Student: A glutamate on one strand of this BrnT family toxin is surrounded by tyrosine and arginine side chains from a nanobody. What happens when the nanobody changes?
The target: MSGGADTKLEWDQAKAETNEAKHGVSFERARASEFDTALIVEDDRADYGETRLVAIGLIGSRVHVIVYTERGDTCRVISLRKANRREIDIYVQSF
The starting nanobody: QVQLVESGGGSVQAGGSLRLSCAASGKTSSRYVYGWFRQAPGKEREGVAALRSRDGSTYYADSVKGRFTVSLDNAKNTVYLQMNSLKPEDTALYYCAAGRVSGPLWPHPGRYSYWGQGTQVTVSA

Predicted complex (target, then binder):
Amino acid sequence: MSGGADTKLEWDQAKAETNEAKHGVSFERARASEFDTALIVEDDRADYGETRLVAIGLIGSRVHVIVYTERGDTCRVISLRKANRREIDIYVQSF
Amino acid sequence: QVQLVESGGGSVQAGGSLRLSCAASGKTSSRYVYGWFRQAPGKEREGVAALRSRDGSTYYADSVKGRFTVSLDNAKNTVYLQMNSLKPEDTALYYCAAGRVSGPLWPHPGRYSYWGQGTQVTVSA
């Protein structure tokens, strides 16, 4: 997730429902992401015309992983889940 | 993906100057932060300078402020580190790095996704 107050989020509602069924996390939780402290990496499996991004960062007291793409000033959320132990460790060590 | 290639390293006497170059190629982005890091033998890699492509904001480590200047030539996709008034303690392997660094310009190497091979700078007394 890039940007400050002007960052817009969007998603496909069917994908949000599938993600919540699979991971137990609503895409709405992404709005509470602590963007400025998130670790952001590019996904090596870049799709044609779009770069996928992985943000590892806090939502509330828990580290989460958000997969998204950028379309202009908009971030399109693809998946959202709680981070596993290795991802939490990577996040902590990036400070 | 992005490839970074440093050049311009070498040996110089204390008080001298060097200009490092970092040529970026591949799928570059105006959203990248470019960083210069250095590592002396037996020491941890440390951040030296950084530049945010989108707004030109910069970061400098206290040890190099006033002596080093980072800049970006967008037409050439090349990042420069101008190093003036060099001291023996500036001796190190210098790395160029790039990444999507949100918020503050973090000096930590774990925040950068792409790295060059490094170029050696040696400053003799």

Tutor: That is the target's E42, numbering each chain sequentially rather than by an antibody scheme. Binder Y32 and Y114 hydrogen-bond to it, and binder R100 forms salt bridges with it and target E70. Binder R111 lies by target L39, S94 and F95. All structures and binding effects here are computed, and none has been tested experimentally. We compare each mutant with the parent, the best design so far.

Student: True or false: R111→Q binds less tightly than the parent.

Tutor: True, the prediction is far weaker. This CDR3 arginine hydrogen-bonds to the target backbone at T37, A38 and S94 and rests against L39 and F95. The glutamine mutant has no reliable placement. In this parent, the shorter, neutral side chain may be unable to replace those bonds.

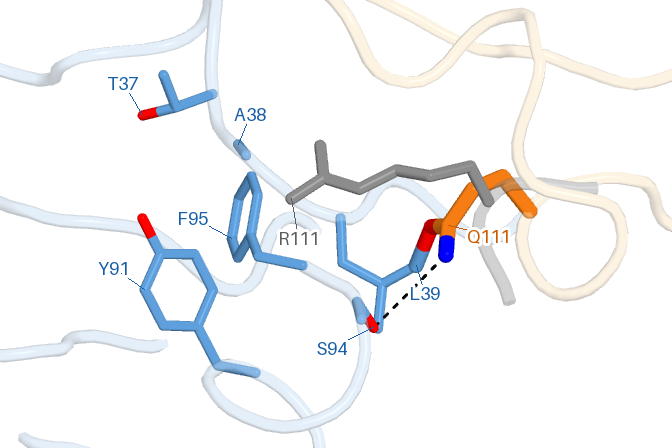
R111→Q near target T37, A38, L39, S94 and F95, with the old side chain gray, the new one orange and target residues blue. Dashes in these pictures mark polar contacts in a single prediction; the text goes by what most predictions agree on, which may be fewer bonds.

Student: Judge H108→Y + R111→G: does binding drop?

Tutor: Yes, predicted binding drops sharply. In the parent, binder H108 lies against target S94 and F95. Glycine removes the neighboring arginine's side chain altogether, and the complex cannot be modeled with confidence. I suspect that loss, but the tyrosine's effect is not separable.

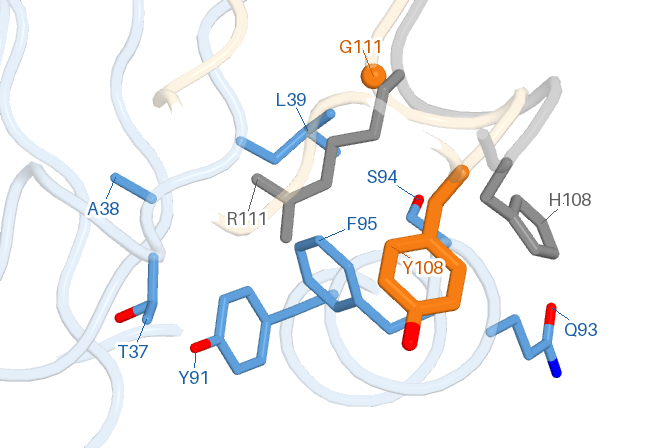
H108→Y + R111→G beside target L39, S94 and F95.

Student: Is L105→T deleterious?

Tutor: No, it is predicted to be advantageous, and this becomes the parent. The CDR3 leucine has no steady contact, while threonine just grazes target D36, T37 and F95. Binder K27 gains a hydrogen bond to target T51, though H108 and R111 lose some contact with target S94, and Y114 stops packing on target E42. A smaller, polar residue may let the loop settle better, but the contacts give no clear explanation.

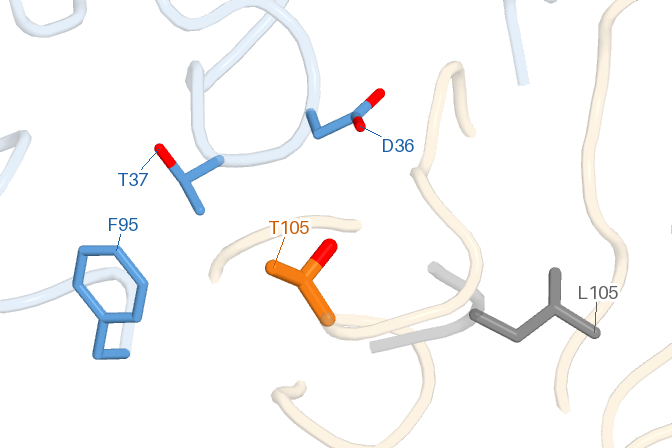
L105→T near target D36, T37 and F95, with the old binder laid onto the new pose.

Student: Is R100→K + Y114→H worse at binding than the parent?

Tutor: Yes, far worse in the prediction, with no dependable pose. In the parent, R100 stretches over target I40 and L53 and pairs with E42 and E70, while Y114 hydrogen-bonds to target E42 and D44. Both CDR3 swaps alter partners of E42, so either could be responsible.

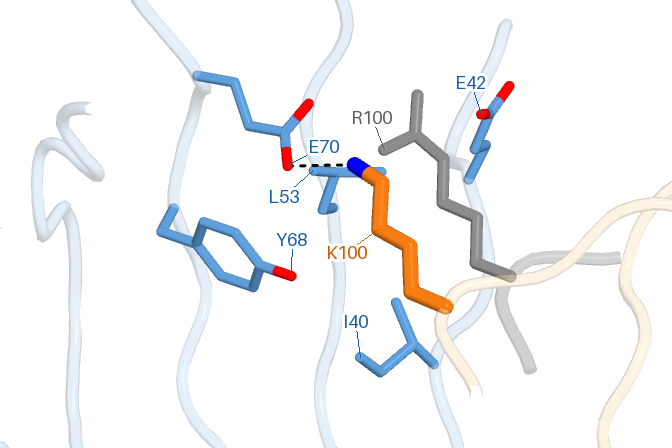
R100→K among target I40, E42, L53 and E70.

Student: What is your verdict on R100→F + S102→M + P104→A + Y114→H: help, hindrance or neither?

Tutor: A large predicted hindrance. Phenylalanine still covers target I40, E42 and L53, but cannot form salt bridges. Methionine lies against target F35, D36 and I40, giving up serine's hydrogen bond to the D36 backbone. Alanine only brushes D36, and histidine loses the tyrosine's hydrogen bonds. Nonpolar contact seems a poor substitute for polar bonds here, though no single swap can be blamed.

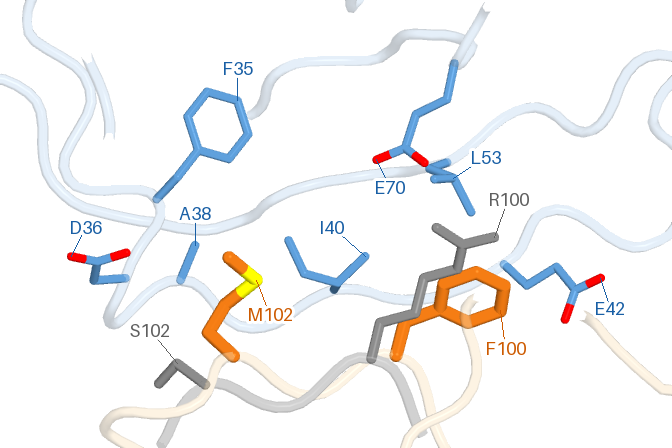
R100→F + S102→M near target F35, D36, I40, E42 and L53.

Student: True or false: R111→M weakens binding.

Tutor: True, it is predicted to be weaker. Methionine fits against target L39, S94 and F95, but its side chain cannot donate arginine's hydrogen bonds to T37, A38 and S94. Binder Q1 and K27 also lose contact with the target. The position seems to benefit from a donor as well as bulk.

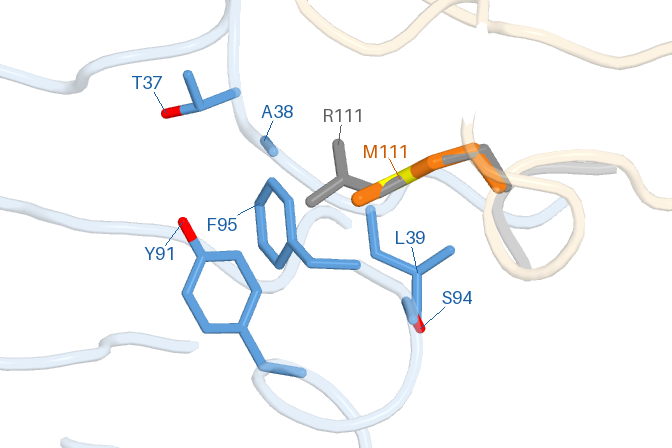
R111→M beside target T37, A38, L39, S94 and F95.

Student: Judge R100→Y + G103→S + T105→F + H108→R: does binding drop?

Tutor: Yes, steeply in the model. Tyrosine lies on target I40, L53 and E70 without salt bridges. S103 makes no lasting contact, F105 presses against target T37 and F95, and R108 touches F95 as histidine does. Binder R54 also loses its salt bridge to target D73. The lost charge pairing plausibly outweighs the new packing.

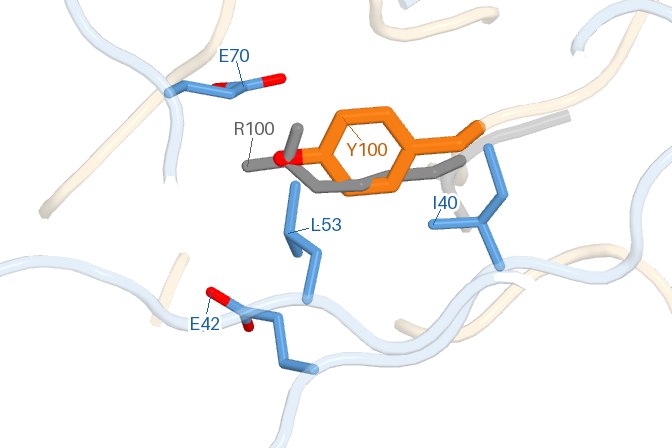
R100→Y among target I40, E42, L53 and E70.

Student: Is R52→T + R100→Y + G103→S + H108→R deleterious?

Tutor: Yes, it is predicted to be severely deleterious. Position 52, in CDR2, has no steady contact either way. Tyrosine now hydrogen-bonds to target E42 and S103 meets target D36, but R108 leaves target F95, and binder R31 loses its bond to the target's G72 backbone. A neutral hydrogen bond to E42 evidently does not rescue this combination.

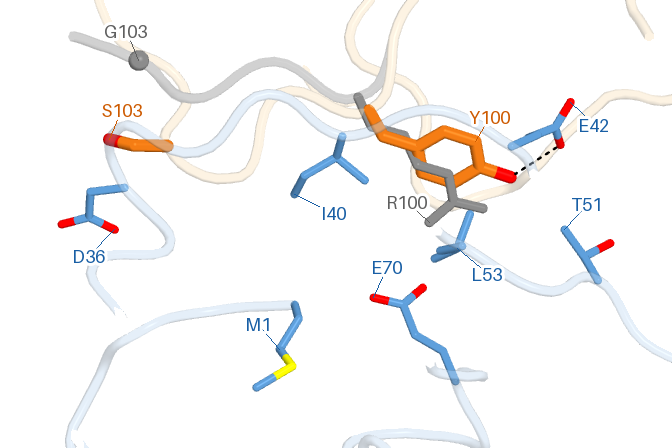
R100→Y + G103→S near target D36, I40, E42, L53 and E70.

Student: Is R100→N + T105→W worse than the parent?

Tutor: Yes, it is predicted to be much worse, and no trustworthy pose emerges. Asparagine lacks the length and charge to link target E42 and E70, and tryptophan adds bulk where threonine only skims the target. Either might unseat CDR3.

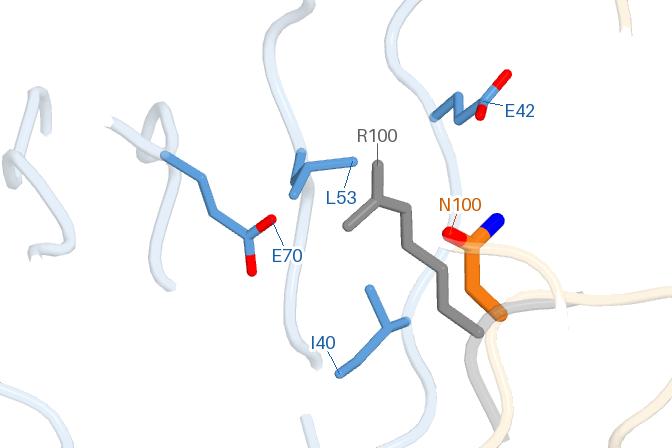
R100→N beside target I40, E42, L53 and E70.

Student: Your verdict on R100→Y + H108→R?

Tutor: A predicted hindrance, though milder than the larger sets containing this pair. Tyrosine keeps the packing on target I40, E42 and L53, and R108 stays against target F95. The salt bridges from position 100 are the likeliest loss to matter, although binder Q1 also leaves target D44.

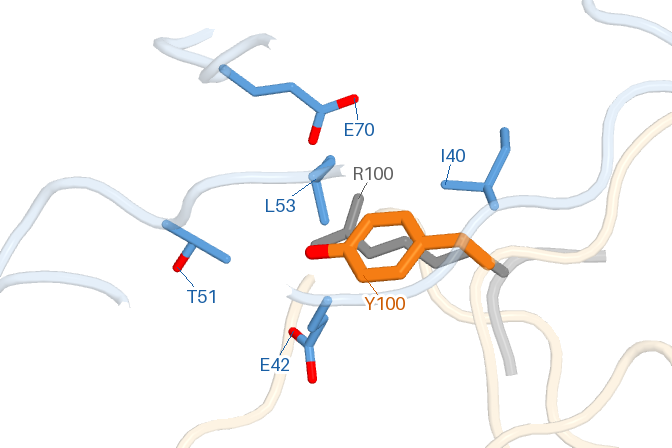
R100→Y near target I40, E42, L53 and E70.

Student: True or false: R54→E + P104→I binds less tightly.

Tutor: False; it is predicted to bind more tightly, and both swaps enter the parent. In CDR2, position 54 gives up its salt bridge to target D73 and only brushes target S2. In CDR3, isoleucine packs against target D36 and T37, where proline has no steady contact. That packing may supply the gain, but the swaps come together. At least that salt bridge appears dispensable.

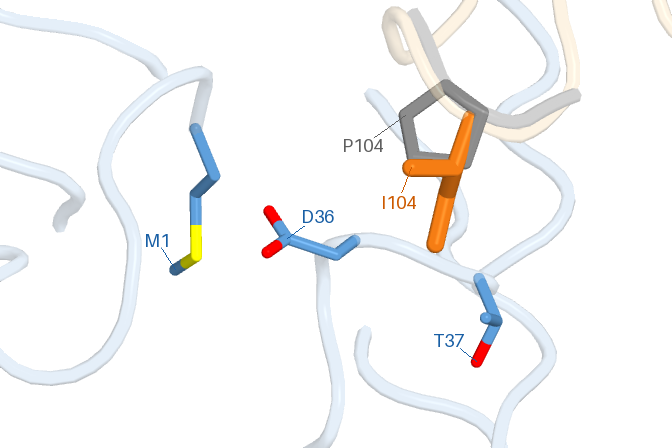
P104→I beside target D36 and T37.

Student: Judge R100→K alone: does binding drop?

Tutor: Yes, the computed drop is large. Lysine keeps the charge, the packing on target I40 and L53 and the salt bridge to E70, but loses E42. Binder I104 also slips off target D36. Arginine's broad guanidinium group can apparently span the glutamates in a way that lysine's single amino group cannot.

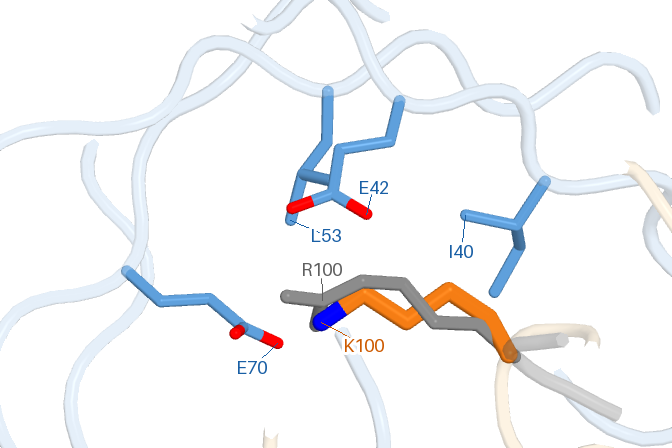
R100→K among target I40, E42, L53 and E70.

Student: Is E54→P + R100→V deleterious?

Tutor: Yes, the model finds it deleterious. Proline loses a faint contact with target S2. Valine touches target I40 and E42, but reaches neither L53 nor E70 and forms no salt bridge. Binder S102 lets go of target D36, while G103 gains a backbone hydrogen bond there. That rearrangement might explain why the penalty is smaller than with lysine.

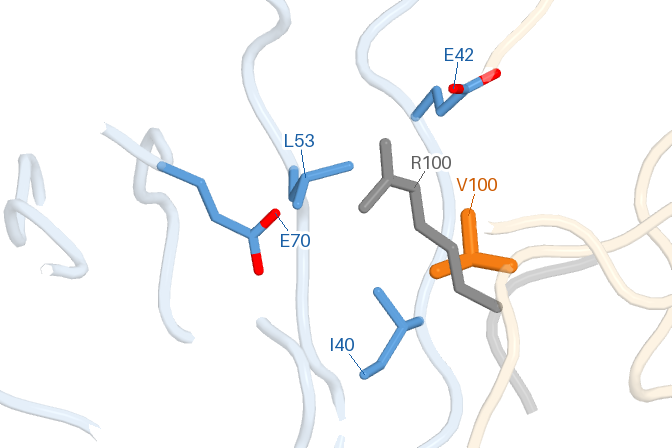
R100→V near target I40, E42, L53 and E70.

Student: Is S53→R + P107→L + H108→F + R111→Q worse than the parent?

Tutor: No, it is predicted to be better, and all four swaps carry forward. Positions 53 and 107 have no steady target contact before or after. F108 keeps histidine's contact with target F95, now with a more hydrophobic ring. Q111 holds target L39 and hydrogen-bonds to S94, but gives up F95 and the backbone bonds to T37 and A38. Binder R31 gains a salt bridge to target D73. R111→Q alone fares badly in the starting design, so its effect seems to depend on the surrounding residues, and no one swap earns the credit.

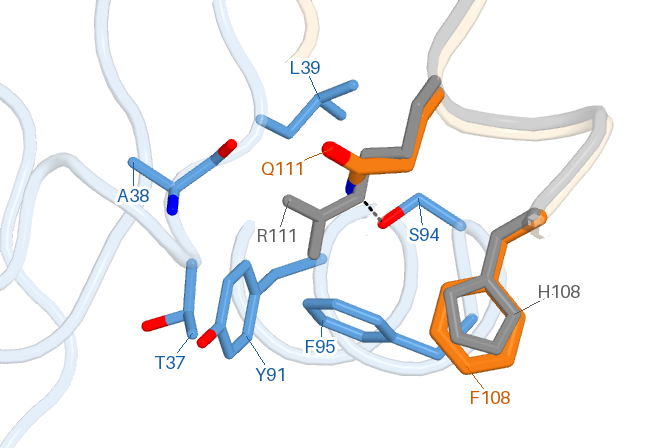
H108→F + R111→Q beside target L39, S94 and F95.

Student: And S113→T: help, hindrance or neither?

Tutor: A hindrance, by the prediction. This CDR3 serine lightly touches target I40 and V41, and threonine brushes only I40. The extra methyl group might disturb the loop, but so small a change in contact does not explain the result.

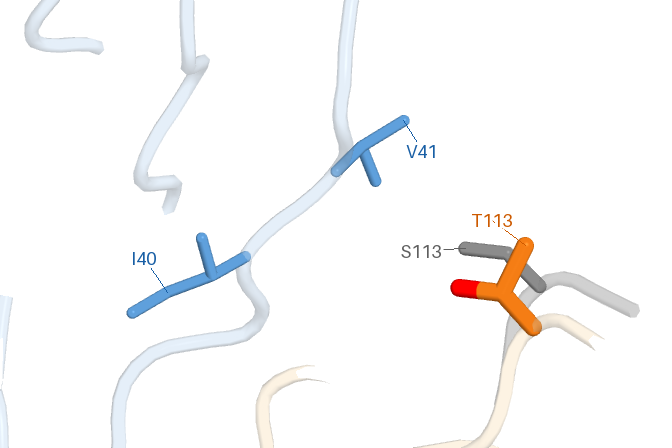
S113→T near target I40 and V41.

Student: True or false: R100→K + S102→Y + F108→I + Y114→R binds less tightly.

Tutor: True, far less tightly in the prediction, with no convincing pose. The swaps replace the parent's partners for target E42, E70, D36 and F95 at once. Lysine at 100 is costly alone in an earlier parent, so it probably contributes, but the others cannot be judged separately.

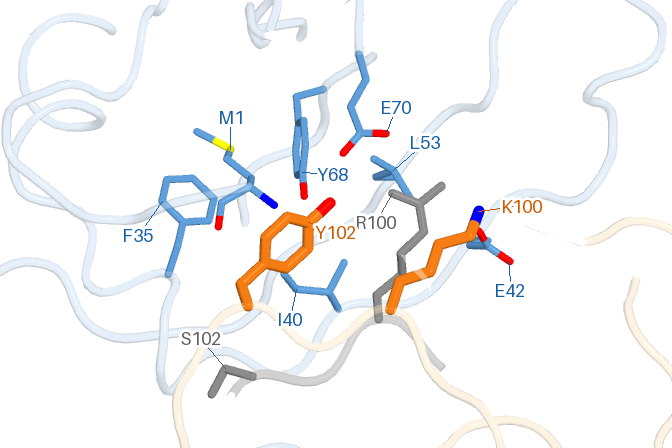
R100→K + S102→Y near target F35, I40, E42 and E70, with the mutant laid onto the parent's pose.

Student: Which design is best overall?

Tutor: The one carrying S53→R + R54→E + P104→I + L105→T + P107→L + H108→F + R111→Q. It has a confidently modeled interface and is predicted to bind far better than the start.
Its sequence: QVQLVESGGGSVQAGGSLRLSCAASGKTSSRYVYGWFRQAPGKEREGVAALRREDGSTYYADSVKGRFTVSLDNAKNTVYLQMNSLKPEDTALYYCAAGRVSGITWLFPGQYSYWGQGTQVTVSA

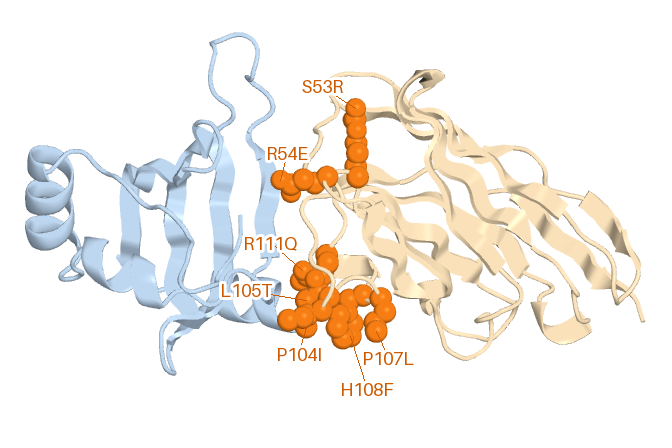
The whole final complex, with the target pale blue, the binder pale orange and side chains that differ from the start as orange spheres.

Student: So what does this target want from a binder?

Tutor: The predictions favor arginine at binder position 100, lying over target I40 and L53 and pairing with E42 and E70. Around it, the best design keeps Y32 and Y114 bonded to target E42, R31 paired with target E70 and D73, and a small S102 bonded to the target's D36 backbone, though none of these is varied alone.

Toward target D36 and F95, the favored combination is isoleucine at 104, threonine at 105 and phenylalanine at 108. Position 111 seems to want a hydrogen-bond donor that reaches target S94 and packs on L39: arginine, or glutamine in the final context.

The predictions argue against replacing R100, even with lysine, against methionine at 111 or threonine at 113, and against trading polar bonds on the acidic patch for nonpolar bulk.